# Mutating a minibinder against restriction endonuclease subunit S

The target was restriction endonuclease subunit S from Bacilli.

Target sequence: MLLKNNSENLRCSQVFRLIGHILGTGTWEQRKLLEIADRLSKSSNSENLAHVEYADIISGEGRLKSESLIQKRTDSRSGIQFVAQNVLYGKLRPYLNNWLFPNFPGIAVGDFWVFQAKKGIFAPFLYALIQSPKYQQVANISTGTKMPRSDWKKVSGIHFEVPIEFNEQRKIGHFFLRLDSLIAANEQVPKLVIKIVKNFLANSLHLN

Starting binder: MKVIILVFQDEEFVYALIIKEGGELEILIEIIEKNEDSEKKLRKIVKRAREIYGSENVEVLGPDFESLLKN

The predicted pose of the binder on its target:
Amino acid sequence: MLLKNNSENLRCSQVFRLIGHILGTGTWEQRKLLEIADRLSKSSNSENLAHVEYADIISGEGRLKSESLIQKRTDSRSGIQFVAQNVLYGKLRPYLNNWLFPNFPGIAVGDFWVFQAKKGIFAPFLYALIQSPKYQQVANISTGTKMPRSDWKKVSGIHFEVPIEFNEQRKIGHFFLRLDSLIAANEQVPKLVIKIVKNFLANSLHLN
Amino acid sequence: MKVIILVFQDEEFVYALIIKEGGELEILIEIIEKNEDSEKKLRKIVKRAREIYGSENVEVLGPDFESLLKN
Repeated sequence: MLLKNNSENLRCSQVFRLIGHILGTGTWEQRKLLEIADRLSKSSNSENLAHVEYADIISGEGRLKSESLIQKRTDSRSGIQFVAQNVLYGKLRPYLNNWLFPNFPGIAVGDFWVFQAKKGIFAPFLYALIQSPKYQQVANISTGTKMPRSDWKKVSGIHFEVPIEFNEQRKIGHFFLRLDSLIAANEQVPKLVIKIVKNFLANSLHLN
Repeated sequence: MKVIILVFQDEEFVYALIIKEGGELEILIEIIEKNEDSEKKLRKIVKRAREIYGSENVEVLGPDFESLLKN
């Protein structure tokens, strides 16, 4: 099935149904963000956990900077505790695109939301949803302040098209994670082409 | 018209992105569960694309192209 680079002719629900058709048939349901993810709030200052802040993240790429991978001796700052497969989203000035899908436990220091996928939701699929144009448009609604924060009331009520079948969520989630890996690897595949494809597909993965 | 088939994989899936470059960018996504038929399905996708667009117009590449479509 063919996706065209014409955002005016592509609707989010049509794109998800088309992707589902390619990956196999299945039923999709509308669900609010708050029905598919828990927002964690447990605080920690453990010196034994990695600490992640905005400055550690490569904007828009969802990975840590090389210098941020250097092991620090201690860090006792407080933040929201996370585990592997949680989703970190930078809520302060959300247009900075500070998001992360860690494969390690740690502490999110500063203005983060930390999401945990609810039962029946594949965590990498949730990570793809928070990068979607639908999520970003609502998360970036501004009141004209110098330091805008994403509004949880608005973001938590976003409706997404979600495959009922877990395996369909797995296909989508794995696909986008693998695209991120290709971009990060800087392989012989043209990095620019992969970034363009990811942006096009993220727009086509427009979720209500 | 140039058509690129970008082939890559992870532990569970083989991916083929069929990218048509022209006036409008068009992308087709094929996600294949890994099993004994995966290579056969991928070869069929490539063969069909070459039949539709012309072999000289289709380029296959990606980090897993050689391991999956050798010969």

All structures and effects on binding described here were computed, and none was tested experimentally.

## F8Q/Q9G/I19F

In the binder's first strand, F8 lay against target F175, R178, L179 and L182, and the Q9 backbone hydrogen-bonded to R178. I19, in the second strand, had no steady partner. Carrying F8Q/Q9G/I19F, the binder was predicted to interact far more weakly than the starting design. No reliable pose emerged. Replacing a well-packed ring with a polar amide was a plausible cause, although glycine may also have loosened the strand.

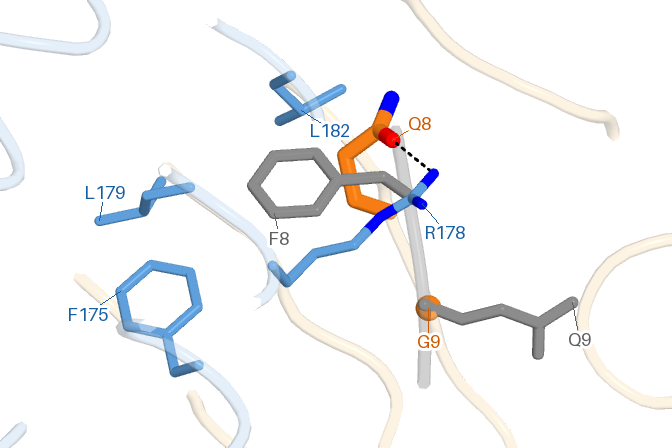
F8Q and Q9G beside target F175, R178, L179 and L182, with old side chains gray, new ones orange and target residues blue. Here and below, any dashes link polar atoms that lie close in one sampled model; a bond that most other predictions lack is treated as absent in the text.

## Q9S/L17A

Binder Q9 held target R178 through its backbone, while second-strand L17 touched target F175. Swapping in Q9S/L17A made a stronger predicted binder, which became the current lead. S9 kept the backbone bond, and in a shifted pose A17 met target V197. The smaller side chain may have let the sheet settle differently, but neither mutation was tested alone.

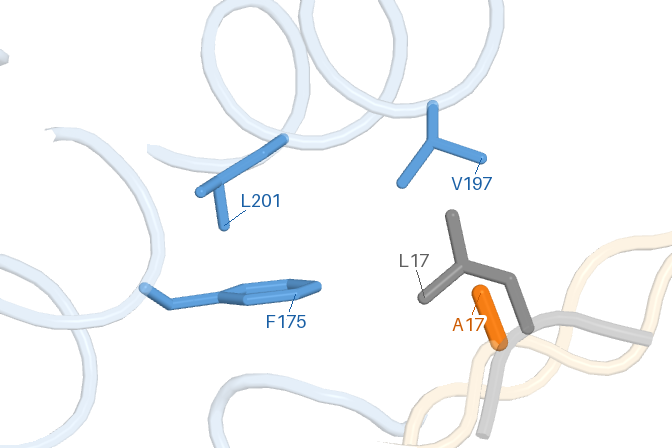
L17A with target F175, V197 and L201.

## Y15W/I27L/L69Y

The binder's second-strand Y15 rested on target H174, F175 and R178 and hydrogen-bonded to the F175 backbone. In the loops, I27 touched target I196 and F200, and L69 had no steady contact. Upon Y15W/I27L/L69Y, the complex was predicted to form far less readily. W15 kept the same neighbors without the hydrogen bond, and L27 met target V197 and F200. The pose moved, separating binder F13, I31 and E33 from target R170, F175 and N167, respectively, perhaps to accommodate the bulky indole.

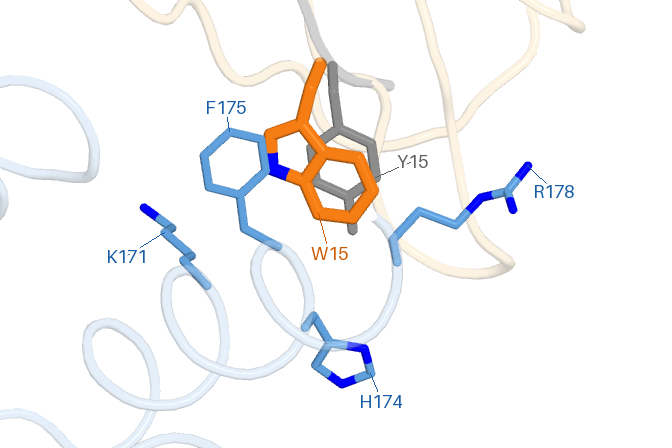
Y15W with target K171, H174, F175 and R178, the old binder overlaid on the new pose.

## Y15V/I19Q

Binder Y15 covered target H174, F175 and R178, and I19 now touched target V197. As a result of Y15V/I19Q, much predicted affinity was lost. The mutant could not be placed reliably. Valine probably lacked the ring's reach, and glutamine would have put a polar group against a hydrophobic surface.

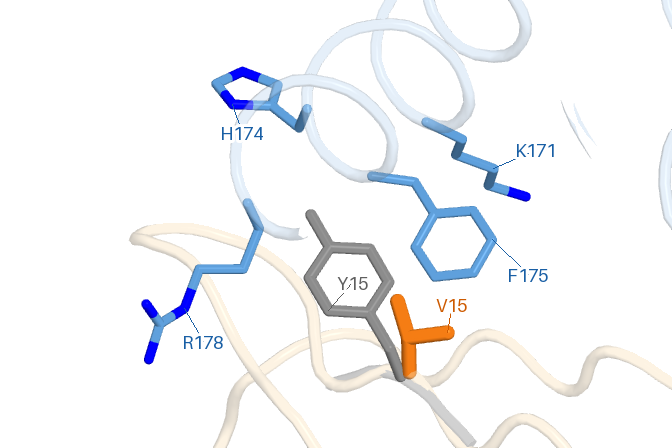
Y15V overlaid on the earlier pose, with target K171, H174, F175 and R178.

## E12D/I27V/E33R

Binder loop residue E12 formed a salt bridge with target R170, I27 contacted target I196 and F200, and third-strand E33 hydrogen-bonded to target N167. In the models, the E12D/I27V/E33R form performed far worse than the current lead. Its placement was uncertain. Valine may have thinned the packing, or arginine may have been repelled by target R170 and K171.

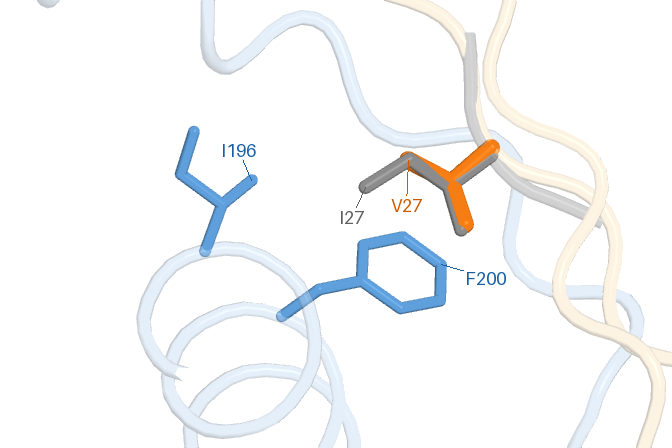
I27V overlaid on the earlier pose, with target I196 and F200.

## F8Y/E24D/L25K

Binder F8 sat among target F175, R178, L179 and L182. In a binder loop, E24 had no steady partner and L25 grazed target I196. Carrying F8Y/E24D/L25K, the binder had a far weaker computed interaction than the current lead. No dependable pose was found. Burying tyrosine's hydroxyl in a largely nonpolar site could have been costly, though the loop mutations may have contributed.

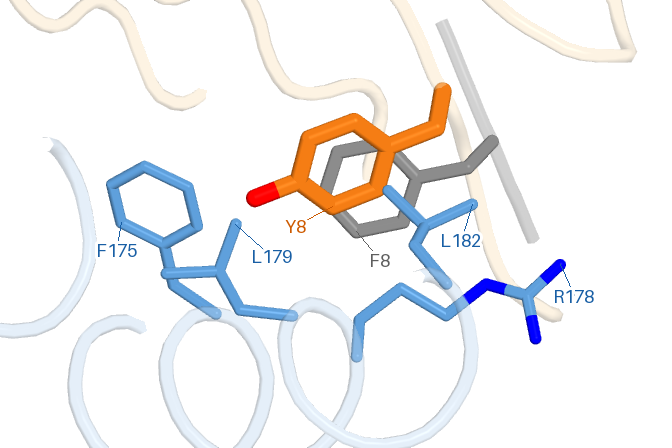
F8Y with target F175, R178, L179 and L182.

## I29M/I31D

On the binder's third strand, I29 touched target F175 and F200, and I31 touched target K171 and F175. Swapping in I29M/I31D left a far weaker predicted binder, with no convincing pose. Although aspartate could in principle pair with K171, its charge probably suited F175 poorly. Both mutations also removed branched residues that favor strands.

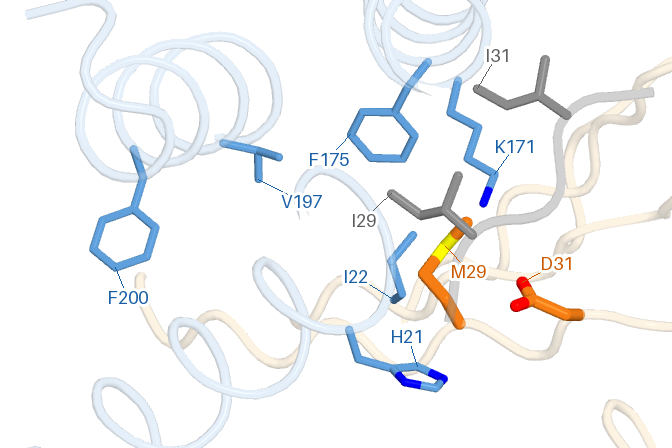
I29M and I31D with target I22, K171, F175 and F200.

## D10E/Y15R/E24Y

Binder loop residue D10 brushed target H174 and R178, Y15 lay against both and F175, and E24 made no lasting contact. Upon D10E/Y15R/E24Y, the complex was expected to form far less readily. Modeling gave no trustworthy arrangement. Arginine at position 15 would have lost the aromatic packing and brought positive charge near target K171 and R178.

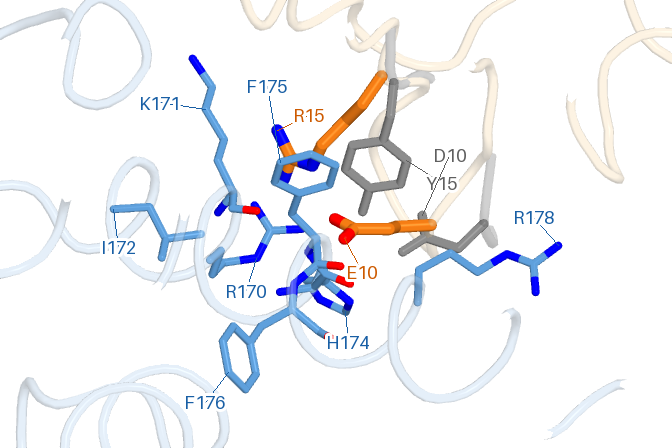
Y15R and D10E overlaid on the earlier pose, with target K171, H174, F175 and R178.

## E12D/G62S

Binder E12 paired with target R170, while loop residue G62 skimmed target Q188 and V189. As a result of E12D/G62S, predicted affinity was essentially neither gained nor lost, and the current lead stayed. The pose shifted, but D12 kept the salt bridge and S62 remained peripheral. This tolerance suggested that I27V or E33R had caused the earlier E12D/I27V/E33R loss.

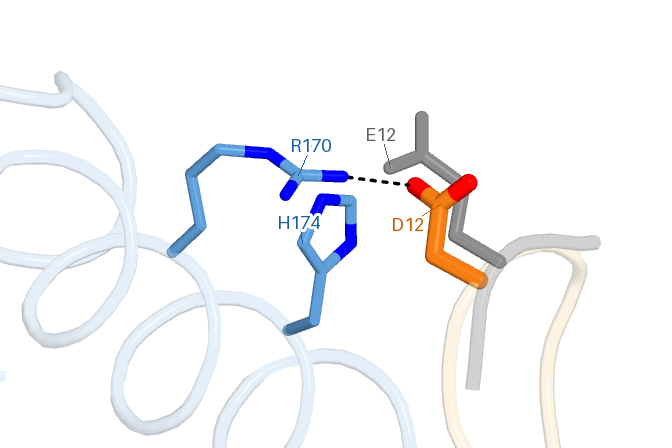
E12D with target R170 and H174.

## I29V/I31L

Binder I29 and I31 shared target F175 and also reached F200 and K171, respectively. Against the target, the I29V/I31L form was predicted to perform far worse than the current lead. It had no well-defined pose. Both replacements were hydrophobic, so side-chain shape or strand preference seemed to matter here too.

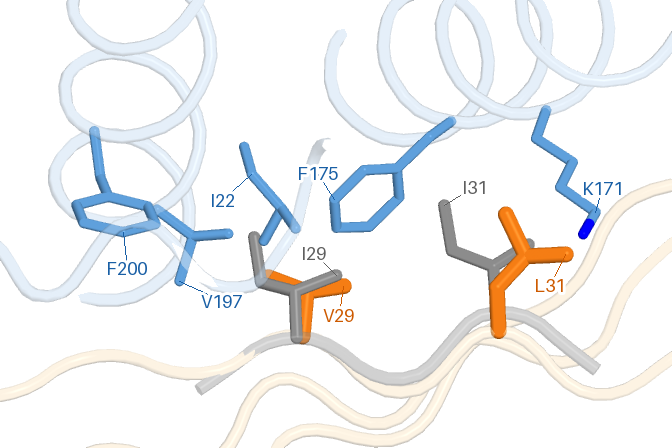
I29V and I31L overlaid on the earlier pose, with target I22, K171, F175 and F200.

## F8I/S9R/F13Y/D64N

Binder F8 contacted target F175, R178, L179 and L182, and second-strand F13 lay along target R170, K171 and H174. Target R178 also bonded to the binder's S9 backbone and formed a salt bridge with loop residue D64. Carrying F8I/S9R/F13Y/D64N, the binder had a weaker modeled interaction than the current lead. I8 reached only R178 and L182, Y13 traded R170 for a hydrogen bond to target N167, and N64 lost the salt bridge, while R9 kept the backbone bond. Reduced packing and charge pairing probably both counted.

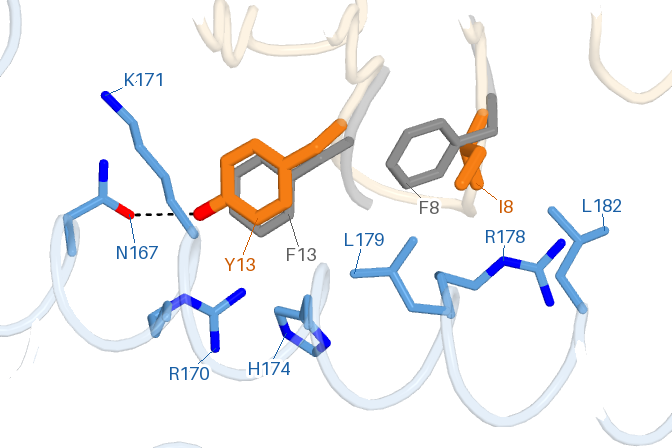
F8I and F13Y with target N167, R170, K171, H174, R178, L179 and L182.

## Y15E/E24P

Binder Y15 spanned target H174, F175 and R178, whereas E24 had no regular partner. Swapping in Y15E/E24P weakened predicted binding. E15 touched only F175, and in the altered pose binder F8 and P63 lost target R178 and L182, respectively. A negative charge apparently could not replace the ring, even near basic residues.

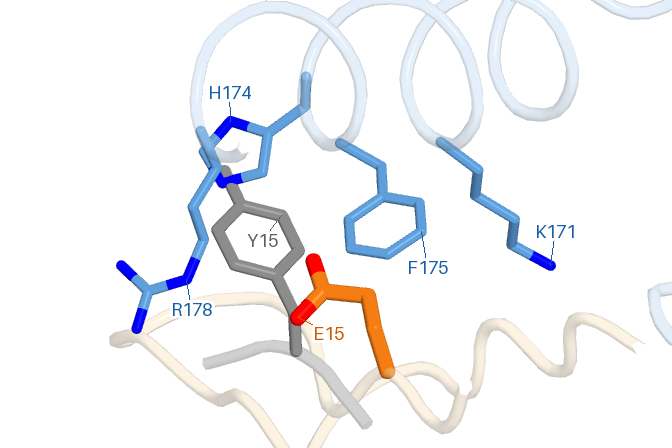
Y15E with target K171, H174, F175 and R178.

## F13Y/P63S

Binder F13 rested on target R170, K171 and H174, and loop residue P63 on target L182. Upon F13Y/P63S, the modeled complex formed less readily. Y13 again exchanged R170 for a bond to target N167, which binder E33 no longer held. S63 left L182, and binder D64 lost its salt bridge. The added hydroxyl may simply have displaced an existing bond, but its effect was not isolated.

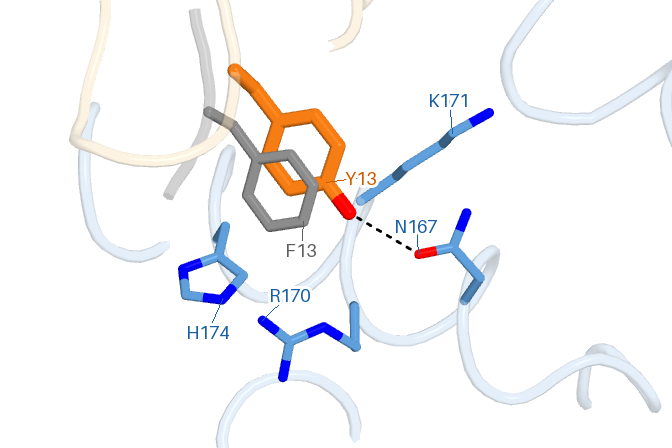
F13Y with target N167, R170, K171 and H174.

## Y15F/L61Y/E66P

Besides its ring contacts, binder Y15 hydrogen-bonded to the target F175 backbone. Fourth-strand L61 touched target V189, and loop residue E66 had no steady contact. As a result of Y15F/L61Y/E66P, predicted affinity was gained, and this mutant became the current lead. F15 kept the ring contacts, Y61 added target P190, and a shift let binder D10 hydrogen-bond to target H174. The ring at position 15 thus seemed to matter more than its hydroxyl, though any of the three mutations could have supplied the gain.

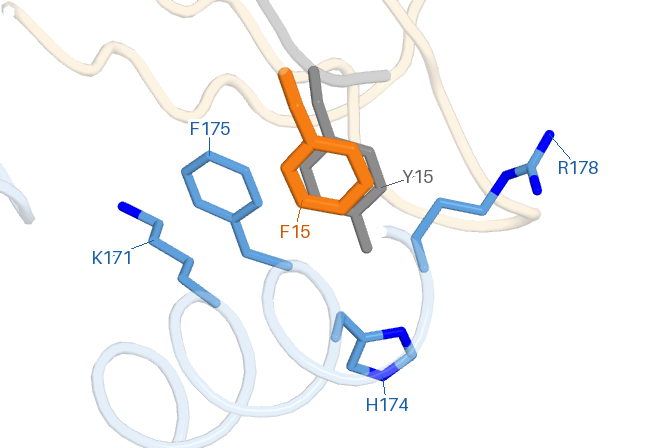
Y15F with target K171, H174, F175 and R178.

## E21R/I29V/Y61L/P63S

Binder I29 now touched target I22, F175, F200 and L201. Y61 met target V189 and P190, P63 met target L182 and V189, and loop residue E21 had no steady partner. The E21R/I29V/Y61L/P63S form was predicted to perform about on a par with the current lead, which was kept. V29 retained only F175, L61 only V189, and neither R21 nor S63 held a contact. These losses did not explain the unchanged outcome. Tolerance of valine here pointed tentatively to I31L in the earlier I29V/I31L loss.

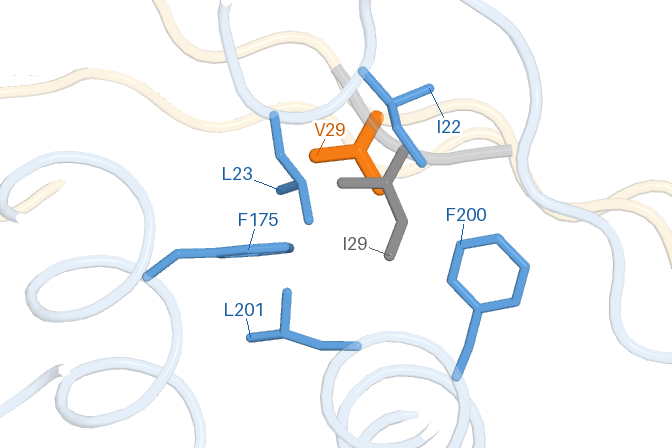
I29V with target I22, L23, F175, F200 and L201.

## E21R/L25A/L28P/Y61L

In the loop before the binder's third strand, E21 lacked a partner, L25 grazed target I196 and L28 touched target I19. Binder Y61 lay on target V189 and P190. Carrying E21R/L25A/L28P/Y61L, the binder had a stronger predicted interaction and became the current lead. R21 stayed free, A25 brushed target F200, and L61 gave up P190. In the shifted pose, binder P28, I18 and I45 gathered around target F16, with I45 also reaching target V15. Because E21R and Y61L had also appeared in the preceding neutral mutant, L25A and L28P were the likelier contributors, perhaps by reshaping the loop.

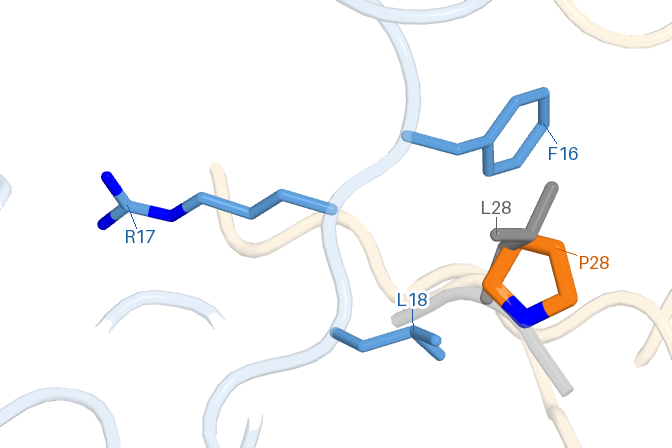
L28P with target F16, R17 and L18, the old binder overlaid on the new pose.

## E12R/A25G/I29A

Binder E12 paired with target R170 and touched H174, while A25 skimmed target F200. Binder I29 contacted target F175 and F200 and shared a backbone hydrogen bond with target R17. Swapping in E12R/A25G/I29A left a far weaker predicted binder that could not be positioned with confidence. Charge reversal beside R170, lost packing at position 29 and a floppier loop were all plausible causes.

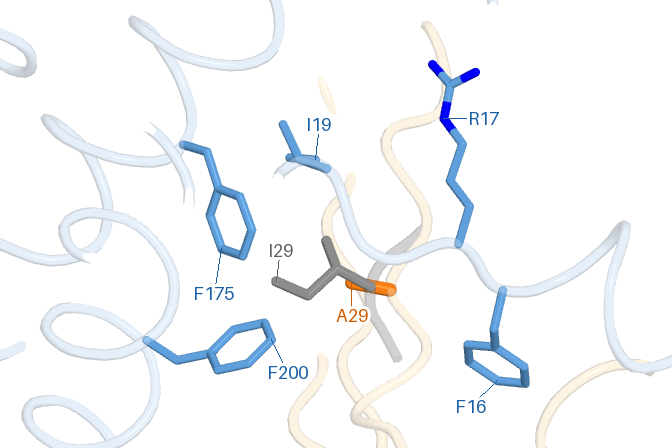
I29A overlaid on the earlier pose, with target F16, R17, I19, F175 and F200.

## The final design

The best design carried Q9S/Y15F/L17A/E21R/L25A/L28P/E66P, with position 61 restored to leucine. Its interface was modeled with confidence, and it was predicted to bind far better than the start.

Final sequence: MKVIILVFSDEEFVFAAIIKRGGEAEIPIEIIEKNEDSEKKLRKIVKRAREIYGSENVEVLGPDFPSLLKN

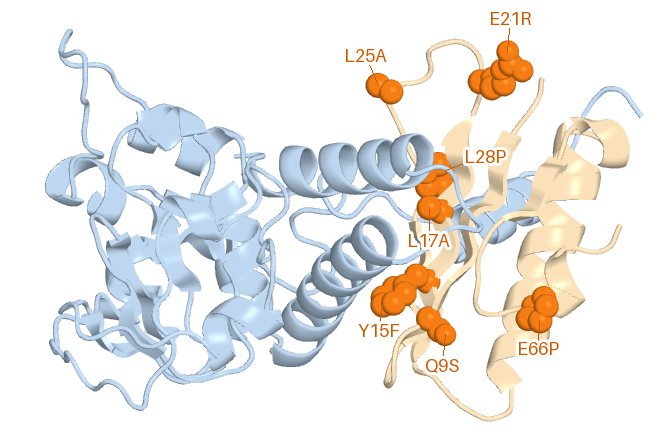
The final complex, with the target pale blue, the binder pale orange and side chains that differ from the start as orange spheres.

## What the predictions favored

The modeled interface centered on the target helix bearing H174, F175 and R178. Against it, the predictions favored phenylalanine at binder positions 8, 13 and 15, with isoleucine at 31 and a branched hydrophobic residue at 29. Acidic binder residues lined this core: D10 met target H174, glutamate or aspartate at 12 met R170, E33 met N167, and D64 met R178.

Beyond the core, the favored design placed a small A17 and hydrophobic I19 and I27 against the target surface around V197, and P28, I18 and I45 around target F16.

Mutations always came in groups, so individual cautions remained inferences. The predictions argued against losing the rings at binder positions 8 and 15, adding hydroxyls at 8 or 13, enlarging 15 to tryptophan, altering I27 or I31, cutting 29 to alanine, and placing positive charge at 12 or 33.